Sequence Changes in a Binder for a RelE/ParE-Family Toxin

The target is a RelE/ParE-family toxin of a type II toxin-antitoxin system from Chitinophagaceae.

Target sequence: MASKPKEIIVSPLAAKDLDELYHYLQSEFEQIAVEKFNKKWISFLAVIATHPRLFPILNKQKNLRKYAIHPKTLIVYKPSVRAIEIVTVFNNRQNPKNLKLLISRKK
Starting binder sequence: MERIEKLDDRLLDIMEAFLRALVDFFRENGEDPDDVAYDRFEGDGGEEFVDDVIETYMEENDVSLSDETKEEYRKELKAYMRELFEEIVKEQ

Here is the predicted structure of the unmutated complex.
């Protein structure tokens, strides 16, 4: 019996990150490349909705997981009992200190 | 013990479902599943994967397992993980 898919919640930070990423892709690449990314994004959301633990742990204590959807783009997400939150869409071309902040303890 | 025997079957079913979902996802996106196997299954990745299967089992069945039972299941899952992955890849 297949597990019931969990709800996907996109955080405000992740929504902003995605908007910036789509603008970048549209400005630098052909529409076909944008469509391929979108298909992969949708596929990723579908698979984690039914298998929240499929991808590696980024931070066990914060229950953060990661998936590199593109060599320079890291999706960080947080499964919970009720839902899966997309926390951020991190671009490695940015300062690596932003990633360290995600895996550090927050006050 | 009836429950333990059913749990062994269910654990393997969950691991198979994880592996199939992983293979399907990478193939759907034009990636070779064998390229990902190294990072996900070798070393600490393999231990993490098996622990994730066990955690999923406990969550889906609303059960708590003793440390001894978890260790037995961990060993069983590790023994079959790579072979099952290779079988799944060959099917498609």
């Amino acid at each position: 019996m297949a597990s019931k898919p969990k709800e996907i919640i996109v955080s405000p930070l992740a929504a902003k990150d995605l908007d910036e990423l789509y603008h970048y892709l549209q400005s630098e690449f052909e529409q076909i490349a944008v469509e391929k990314f979108n298909k992969k994004w949708i596929s990723f959301l579908a698979v984690i909705a039914t298998h929240p633990r499929l991808f590696p742990i980024l931070n066990k204590q914060k229950n953060l997981r990661k998936y590199a959807i593109h060599p320079k783009t890291l999706i960080v997400y947080k499964p919970s009992v009720r839902a899966i939150e997309i926390v951020t869409v991190f671009n490695n071309r940015q300062n690596p200190k932003n990633l360290k902040l995600l895996i550090s303890r927050k006050k | 013990m009836e429950r333990i025997e059913k749990l062994d079957d269910r654990l393997l079913d969950i691991m198979e479902a994880f592996l199939r979902a992983l293979v399907d996802f990478f193939r759907e996106n034009g990636e070779d599943p064998d390229d990902v196997a190294y990072d996900r299954f070798e070393g600490d990745g393999g231990e993490e994967f098996v622990d994730d299967v066990i955690e999923t089992y406990m969550e889906e069945n609303d059960v708590s397992l003793s440390d001894e039972t978890k260790e037995e299941y961990r060993k069983e899952l590790k023994a079959y993980m790579r072979e099952l992955f290779e079988e799944i890849v060959k099917e498609q």

Nothing here was tested in the laboratory: the structures and the effects on binding are all computed by a model.

The first variant carries A21Y + F25L, both in the binder's first helix. In the parent, which is the starting binder, A21 rests against the target's H51, while F25 fills a larger patch made of the target's S43, F44, V47, F55 and Y67. The binder carrying A21Y + F25L is predicted to underperform the parent by a wide margin, so the parent is unchanged. The model can no longer place either new side chain with confidence. Leucine is smaller than phenylalanine and has no aromatic ring, which may leave the patch poorly filled, but the bulk added at position 21 could also be to blame. The pair doesn't separate the two.

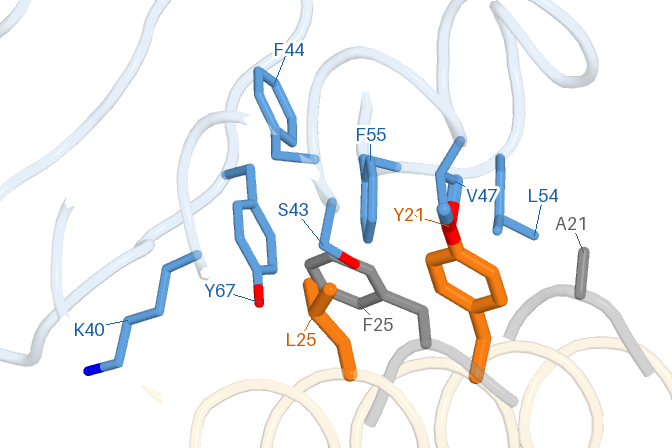
A21Y + F25L near target residues F44, V47, L54, F55 and Y67, with the old side chains in gray, the new ones in orange and the target's residues in blue. Only one of the repeated predictions is pictured each time, with dashes for its possible hydrogen bonds; only those that persist from model to model count as bonds in the text.

The next variant carries D52E, in the third helix. In the parent, D52 lies against the target's R53 and forms a salt bridge with its R65. When D52E is introduced into the parent, predicted binding declines sharply, and the parent stays as it was. E52 keeps the negative charge and is modelled in salt bridges with both R53 and R65. Elsewhere, however, the binder's R40 loses its hydrogen bond to the backbone of L54, and T56 loses its hydrogen bond to R53. The extra length of glutamate probably disturbs these neighbors, so charge alone doesn't seem to be enough here.

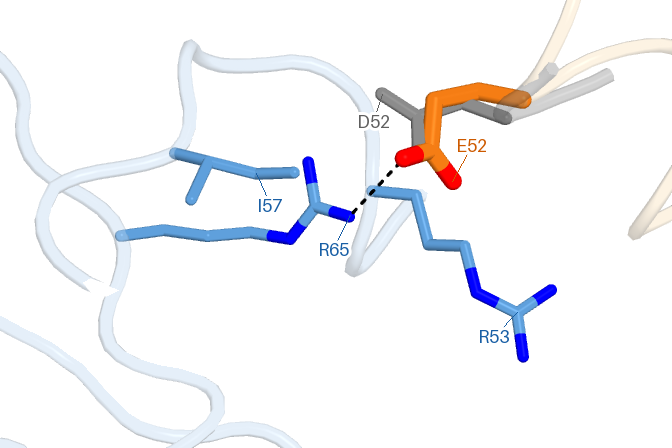
D52E beside target residues R53, I57 and R65.

The next variant returns to position 25 with F25M alone. The parent's F25 touches S43, F44, V47, F55 and Y67 of the target. According to the prediction, F25M makes the binder much worse at holding the target, and the mutation is dropped. M25 still reaches V47, F55 and Y67 but loses S43 and F44, and the nearby N29 of the binder gives up its hydrogen bond to S43. Methionine is hydrophobic but not aromatic, so it likely makes a poor substitute for a flat ring among aromatic target residues.

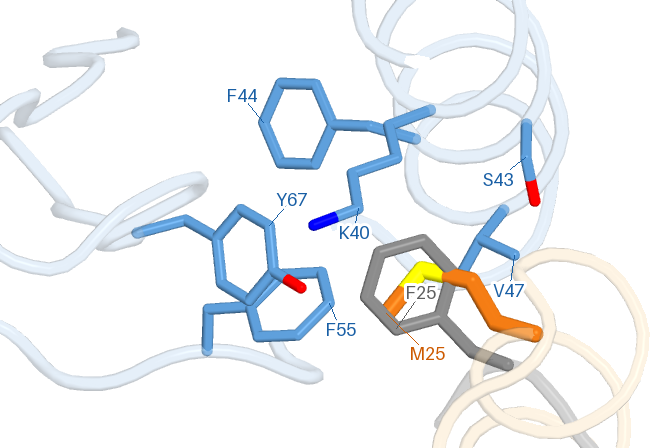
F25M among target residues S43, F44, V47, F55 and Y67.

R40K changes the second helix. The parent's R40 hydrogen-bonds to the backbone of the target's L54 and lies against P56, although it also sits near R65, which has the same charge. R40K is probably a worse binder, by the model's estimate, and the parent keeps its arginine. K40 retains the hydrogen bond to L54 but not the contact with P56, and the binder's F18 loses its own contact with L54. Lysine matches the charge but has a smaller polar head group, which may be why it covers less of this loop.

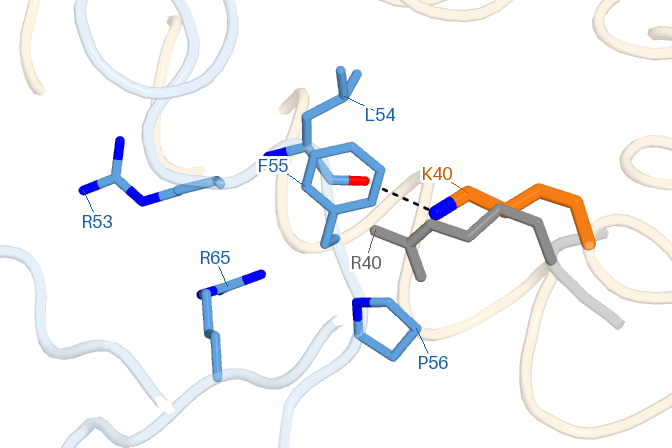
R40K near target residues R53, L54, F55, P56 and R65.

The next variant combines F25L + R40M. In the parent, F25 occupies the patch around F44, V47, F55 and Y67, and R40 holds the backbone of L54 and touches P56. The binder carrying both mutations is predicted to fall far short of the parent, which remains in place. Neither new side chain is placed with confidence. Methionine can't supply the charged, hydrogen-bonding group of arginine, and leucine lacks the ring of phenylalanine. Either loss could matter, and the pair doesn't show how much each contributes.

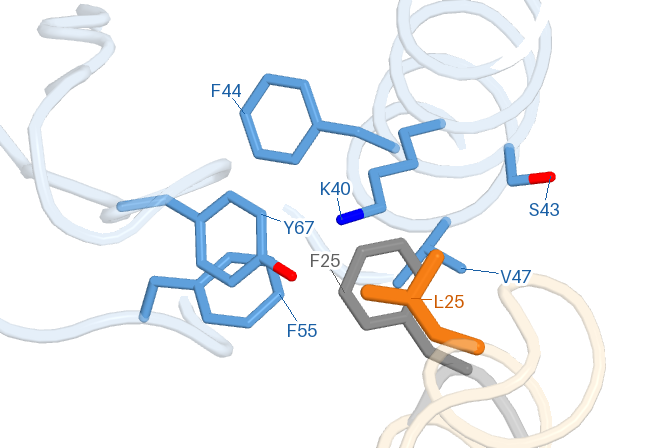
F25L near target residues S43, F44, V47, F55 and Y67.

F25Y + F26M changes two neighbors in the first helix. The parent's F25 makes the broad aromatic contact already described, and F26 touches only the target's Y67. When F25Y + F26M is introduced into the parent, predicted binding declines, so neither mutation is kept. Y25 preserves every contact of F25, as might be expected of another aromatic ring, while M26 has no lasting contact with the target. The loss at position 26 may explain the decline, but the hydroxyl group added at position 25 could also carry a cost.

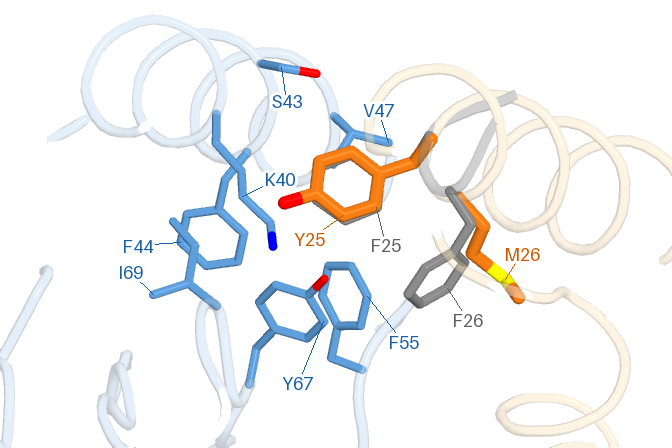
F25Y + F26M near target residues F44, V47, F55, Y67 and I69.

The next variant carries F18H, toward the start of the first helix. The parent's F18 rests on H51, R53 and L54 of the target. According to the prediction, F18H makes the binder no better or worse at holding the target, and the parent is retained. H18 makes only faint contact with H51 and L54. Histidine is smaller and more polar than phenylalanine, yet the cost is negligible, which suggests that this position depends little on a large hydrophobic ring.

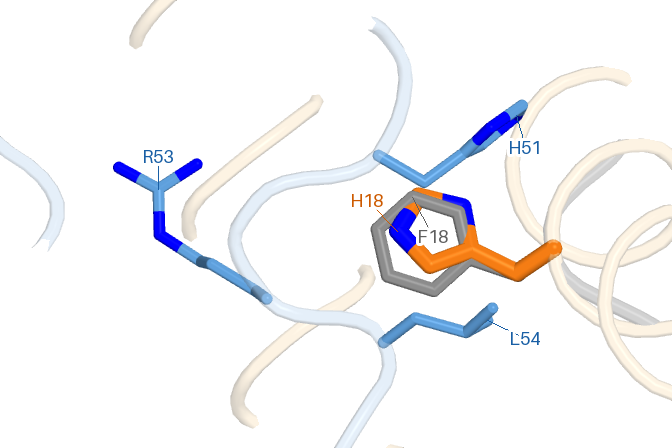
F18H beside target residues H51, R53 and L54.

F25A strips position 25 down to a single methyl group. The parent's F25 touches S43, F44, V47, F55 and Y67. F25A is probably a much worse binder, the model estimates, and the parent stands. No confident placement is found for A25. Alanine is too small to replace the bulk of phenylalanine, and this likely leaves the hydrophobic patch largely uncovered.

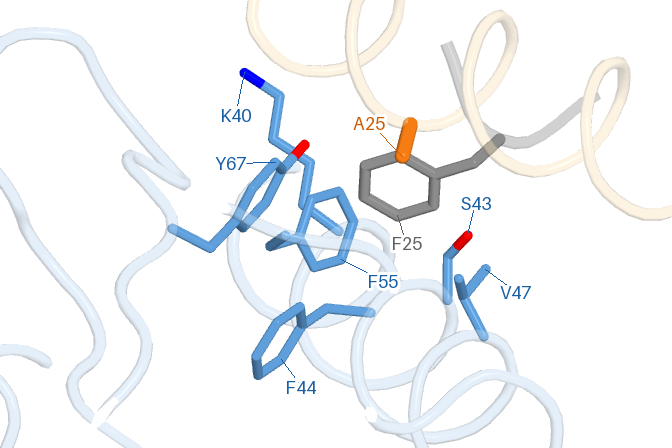
F25A near target residues S43, F44, V47, F55 and Y67.

The next variant carries F26K + R40Q. The parent's F26 touches Y67, and its R40 bonds to the backbone of L54 and lies against P56. The binder with both mutations is predicted to underperform the parent, and neither is carried forward. K26 has no lasting contact with the target, and Q40 keeps only a slight one with L54. Glutamine is polar but shorter than arginine and uncharged, a plausible reason for the weaker hold, though F26K may contribute as well.

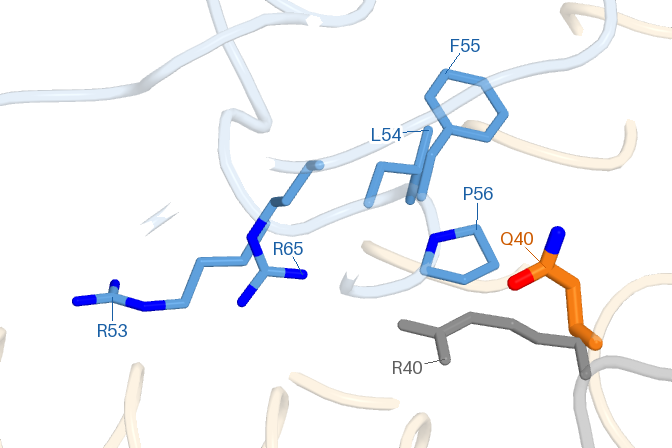
R40Q near target residues R53, L54, F55, P56 and R65.

F18M returns to position 18, where the parent's F18 touches H51, R53 and L54. When F18M is introduced into the parent, predicted binding improves, and the binder with M18 becomes the new parent. M18 is modelled against R53 alone, so the contacts don't explain the gain. Methionine does remain hydrophobic while being more flexible than phenylalanine, which may suit this edge of the interface.

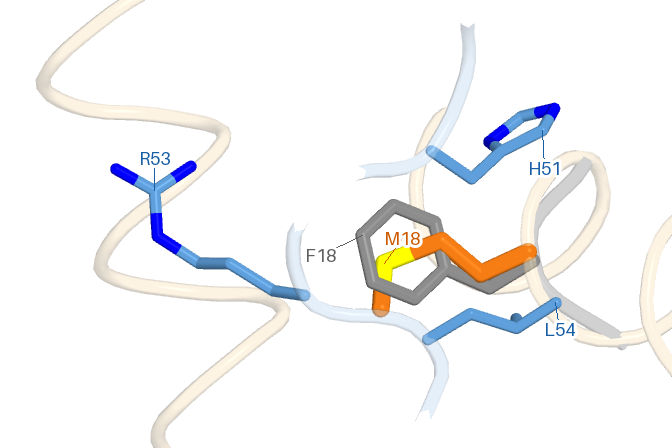
F18M beside target residues H51, R53 and L54.

The next variant adds R40N to the parent with M18. There, as before, R40 bonds to the backbone of L54 and rests on P56. According to the prediction, R40N makes the binder much worse at holding the target, so R40 stays. N40 has no steady contact with the target, and contacts made by M18, A21 and F26 in the first helix disappear too. Asparagine is much shorter than arginine and uncharged, so it probably can't span the same distance.

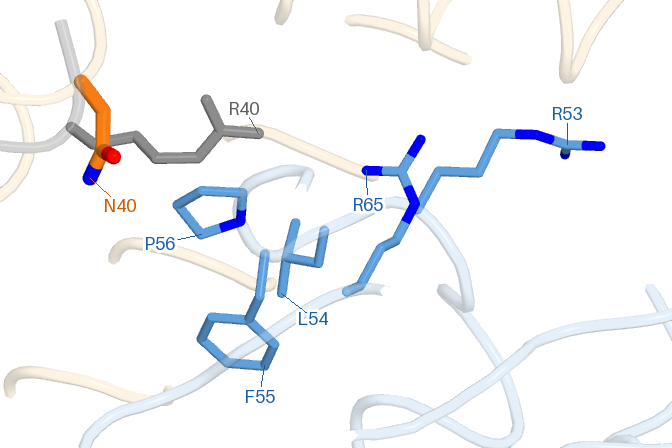
R40N near target residues R53, L54, F55, P56 and R65.

F25V again tests position 25, where the parent's F25 touches S43, F44, V47, F55 and Y67. F25V is probably a worse binder, by the model's estimate, and is not adopted. V25 keeps V47, F55 and Y67 but loses S43 and F44. The binder's L22 gains F55 and N29 gains a hydrogen bond to Y67, while M18, F26 and N29 each lose a contact. Valine's small, non-aromatic side chain likely fills the patch less well. Its contacts match those of M25, so they don't explain why its predicted penalty is milder.

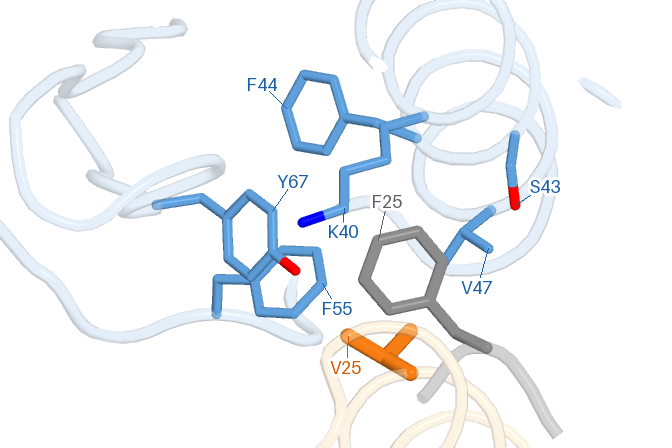
F25V near target residues S43, F44, V47, F55 and Y67.

The next variant carries E28K, in the first helix. The parent's E28 hydrogen-bonds to the target's S43. The binder carrying E28K is predicted to match the parent, which is left unchanged. K28 only grazes S43; R40 gains a contact with F55, and M18 loses R53. Because serine is uncharged, reversing the charge opposite it may matter little.

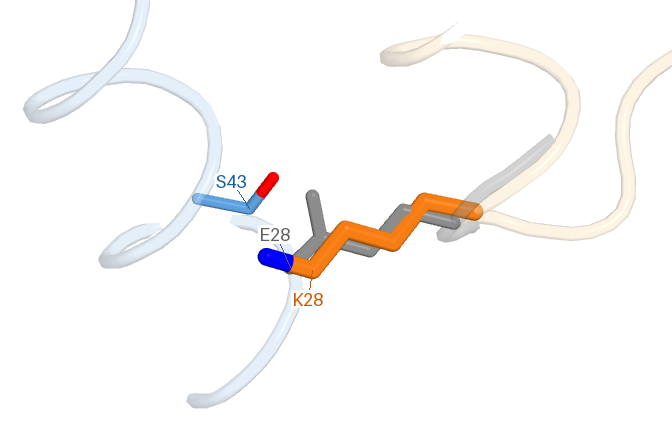
E28K beside target residue S43.

F26Y + G43D pairs a first-helix mutation with one in a loop. The parent's F26 touches Y67, while G43 has no steady contact with the target. When F26Y + G43D is introduced into the parent, predicted binding improves, and both mutations join F18M in the new parent. Neither Y26 nor D43 makes a steady contact with the target; L22 gains F55 and M18 loses R53. The contacts don't account for the improvement, and the two mutations aren't separated.

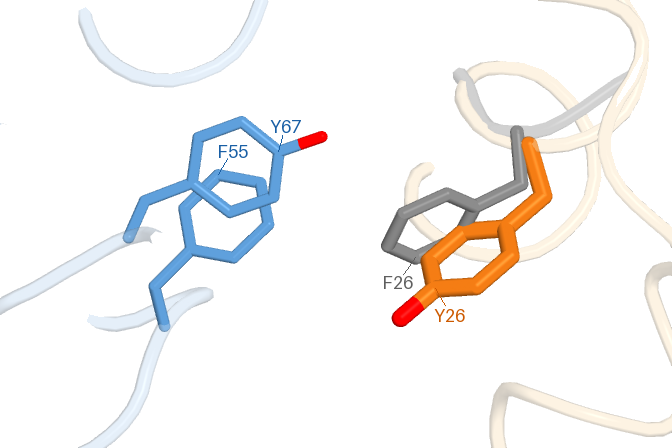
F26Y near target residues F55 and Y67.

R40N is now tried in this new parent, where R40 bonds to the backbone of both R53 and L54 and rests on P56. According to the prediction, R40N makes the binder worse at holding the target, and the parent keeps R40. N40 makes only weak contact with L54 and P56. The short, uncharged side chain again seems unable to replace arginine, though the predicted loss is smaller than in the earlier parent.

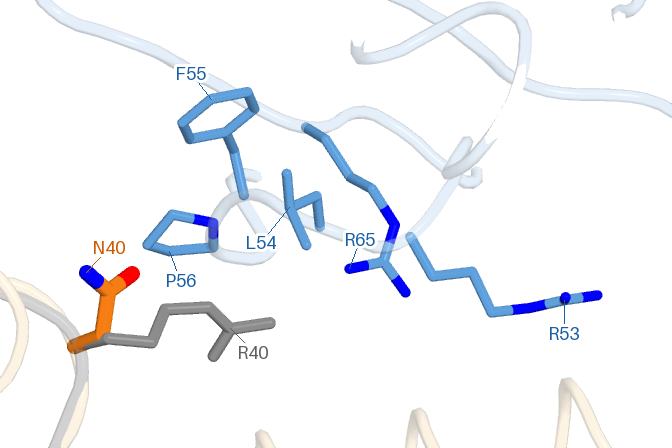
R40N in the newer parent, near target residues R53, L54, F55, P56 and R65.

The next variant carries R40N + F41L. R40 has the contacts just described, and F41, beside it in the second helix, has no steady contact with the target. R40N + F41L is probably a much worse binder, the model estimates, and the parent stands. N40 again touches L54 and P56 only weakly, L41 touches nothing steadily, and the binder's E48 loses its contacts with I57. The predicted drop is larger than for R40N alone, so F41 may support the interface indirectly, perhaps through its bulk.

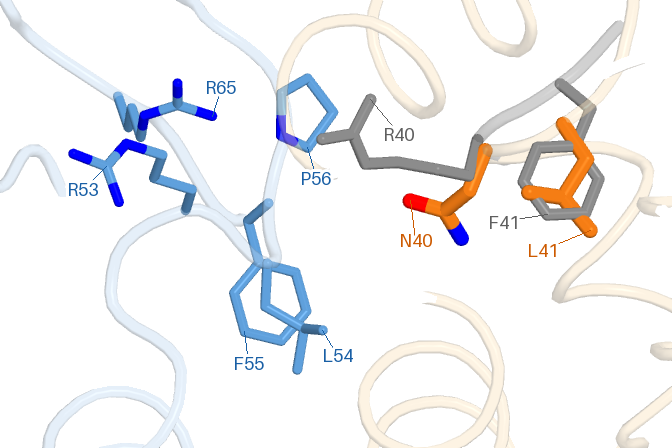
R40N + F41L near target residues R53, L54, F55, P56 and R65.

The best design overall carries F18M + F26Y + G43D, and it is predicted to bind far better than the starting binder.

Final binder sequence: MERIEKLDDRLLDIMEAMLRALVDFYRENGEDPDDVAYDRFEDDGGEEFVDDVIETYMEENDVSLSDETKEEYRKELKAYMRELFEEIVKEQ

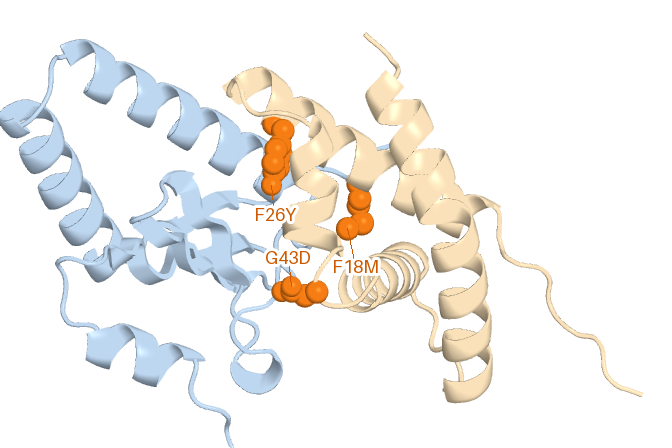
The whole final complex, with the target in pale blue, the binder in pale orange and the side chains that differ from the start as orange spheres.

The predictions favor a binder that meets this target's hydrophobic patch, formed by F44, V47, F55 and Y67, with a large aromatic side chain at position 25. Phenylalanine is the best residue tried there. Alanine and methionine are costly alone, valine is less so, and leucine fares badly in both of its pairings. Tyrosine keeps the contacts but was tried only alongside F26M, so its own effect is unknown.

Position 40 favors arginine, which reaches the backbone of the loop at R53 and L54 and covers P56. Lysine and asparagine are both predicted to be worse, as are the combinations containing glutamine or methionine. Position 52 favors aspartate, facing the target's R53 and R65; the longer glutamate is best avoided despite its matching charge. E31 and E59 also pair with basic target residues, but they were never varied.

Position 18 is more forgiving: methionine is favored, and histidine is about equal to phenylalanine. Position 28 appears to tolerate either charge. Tyrosine at position 26 and aspartate at position 43 are favored only as a pair, so the value of each remains open.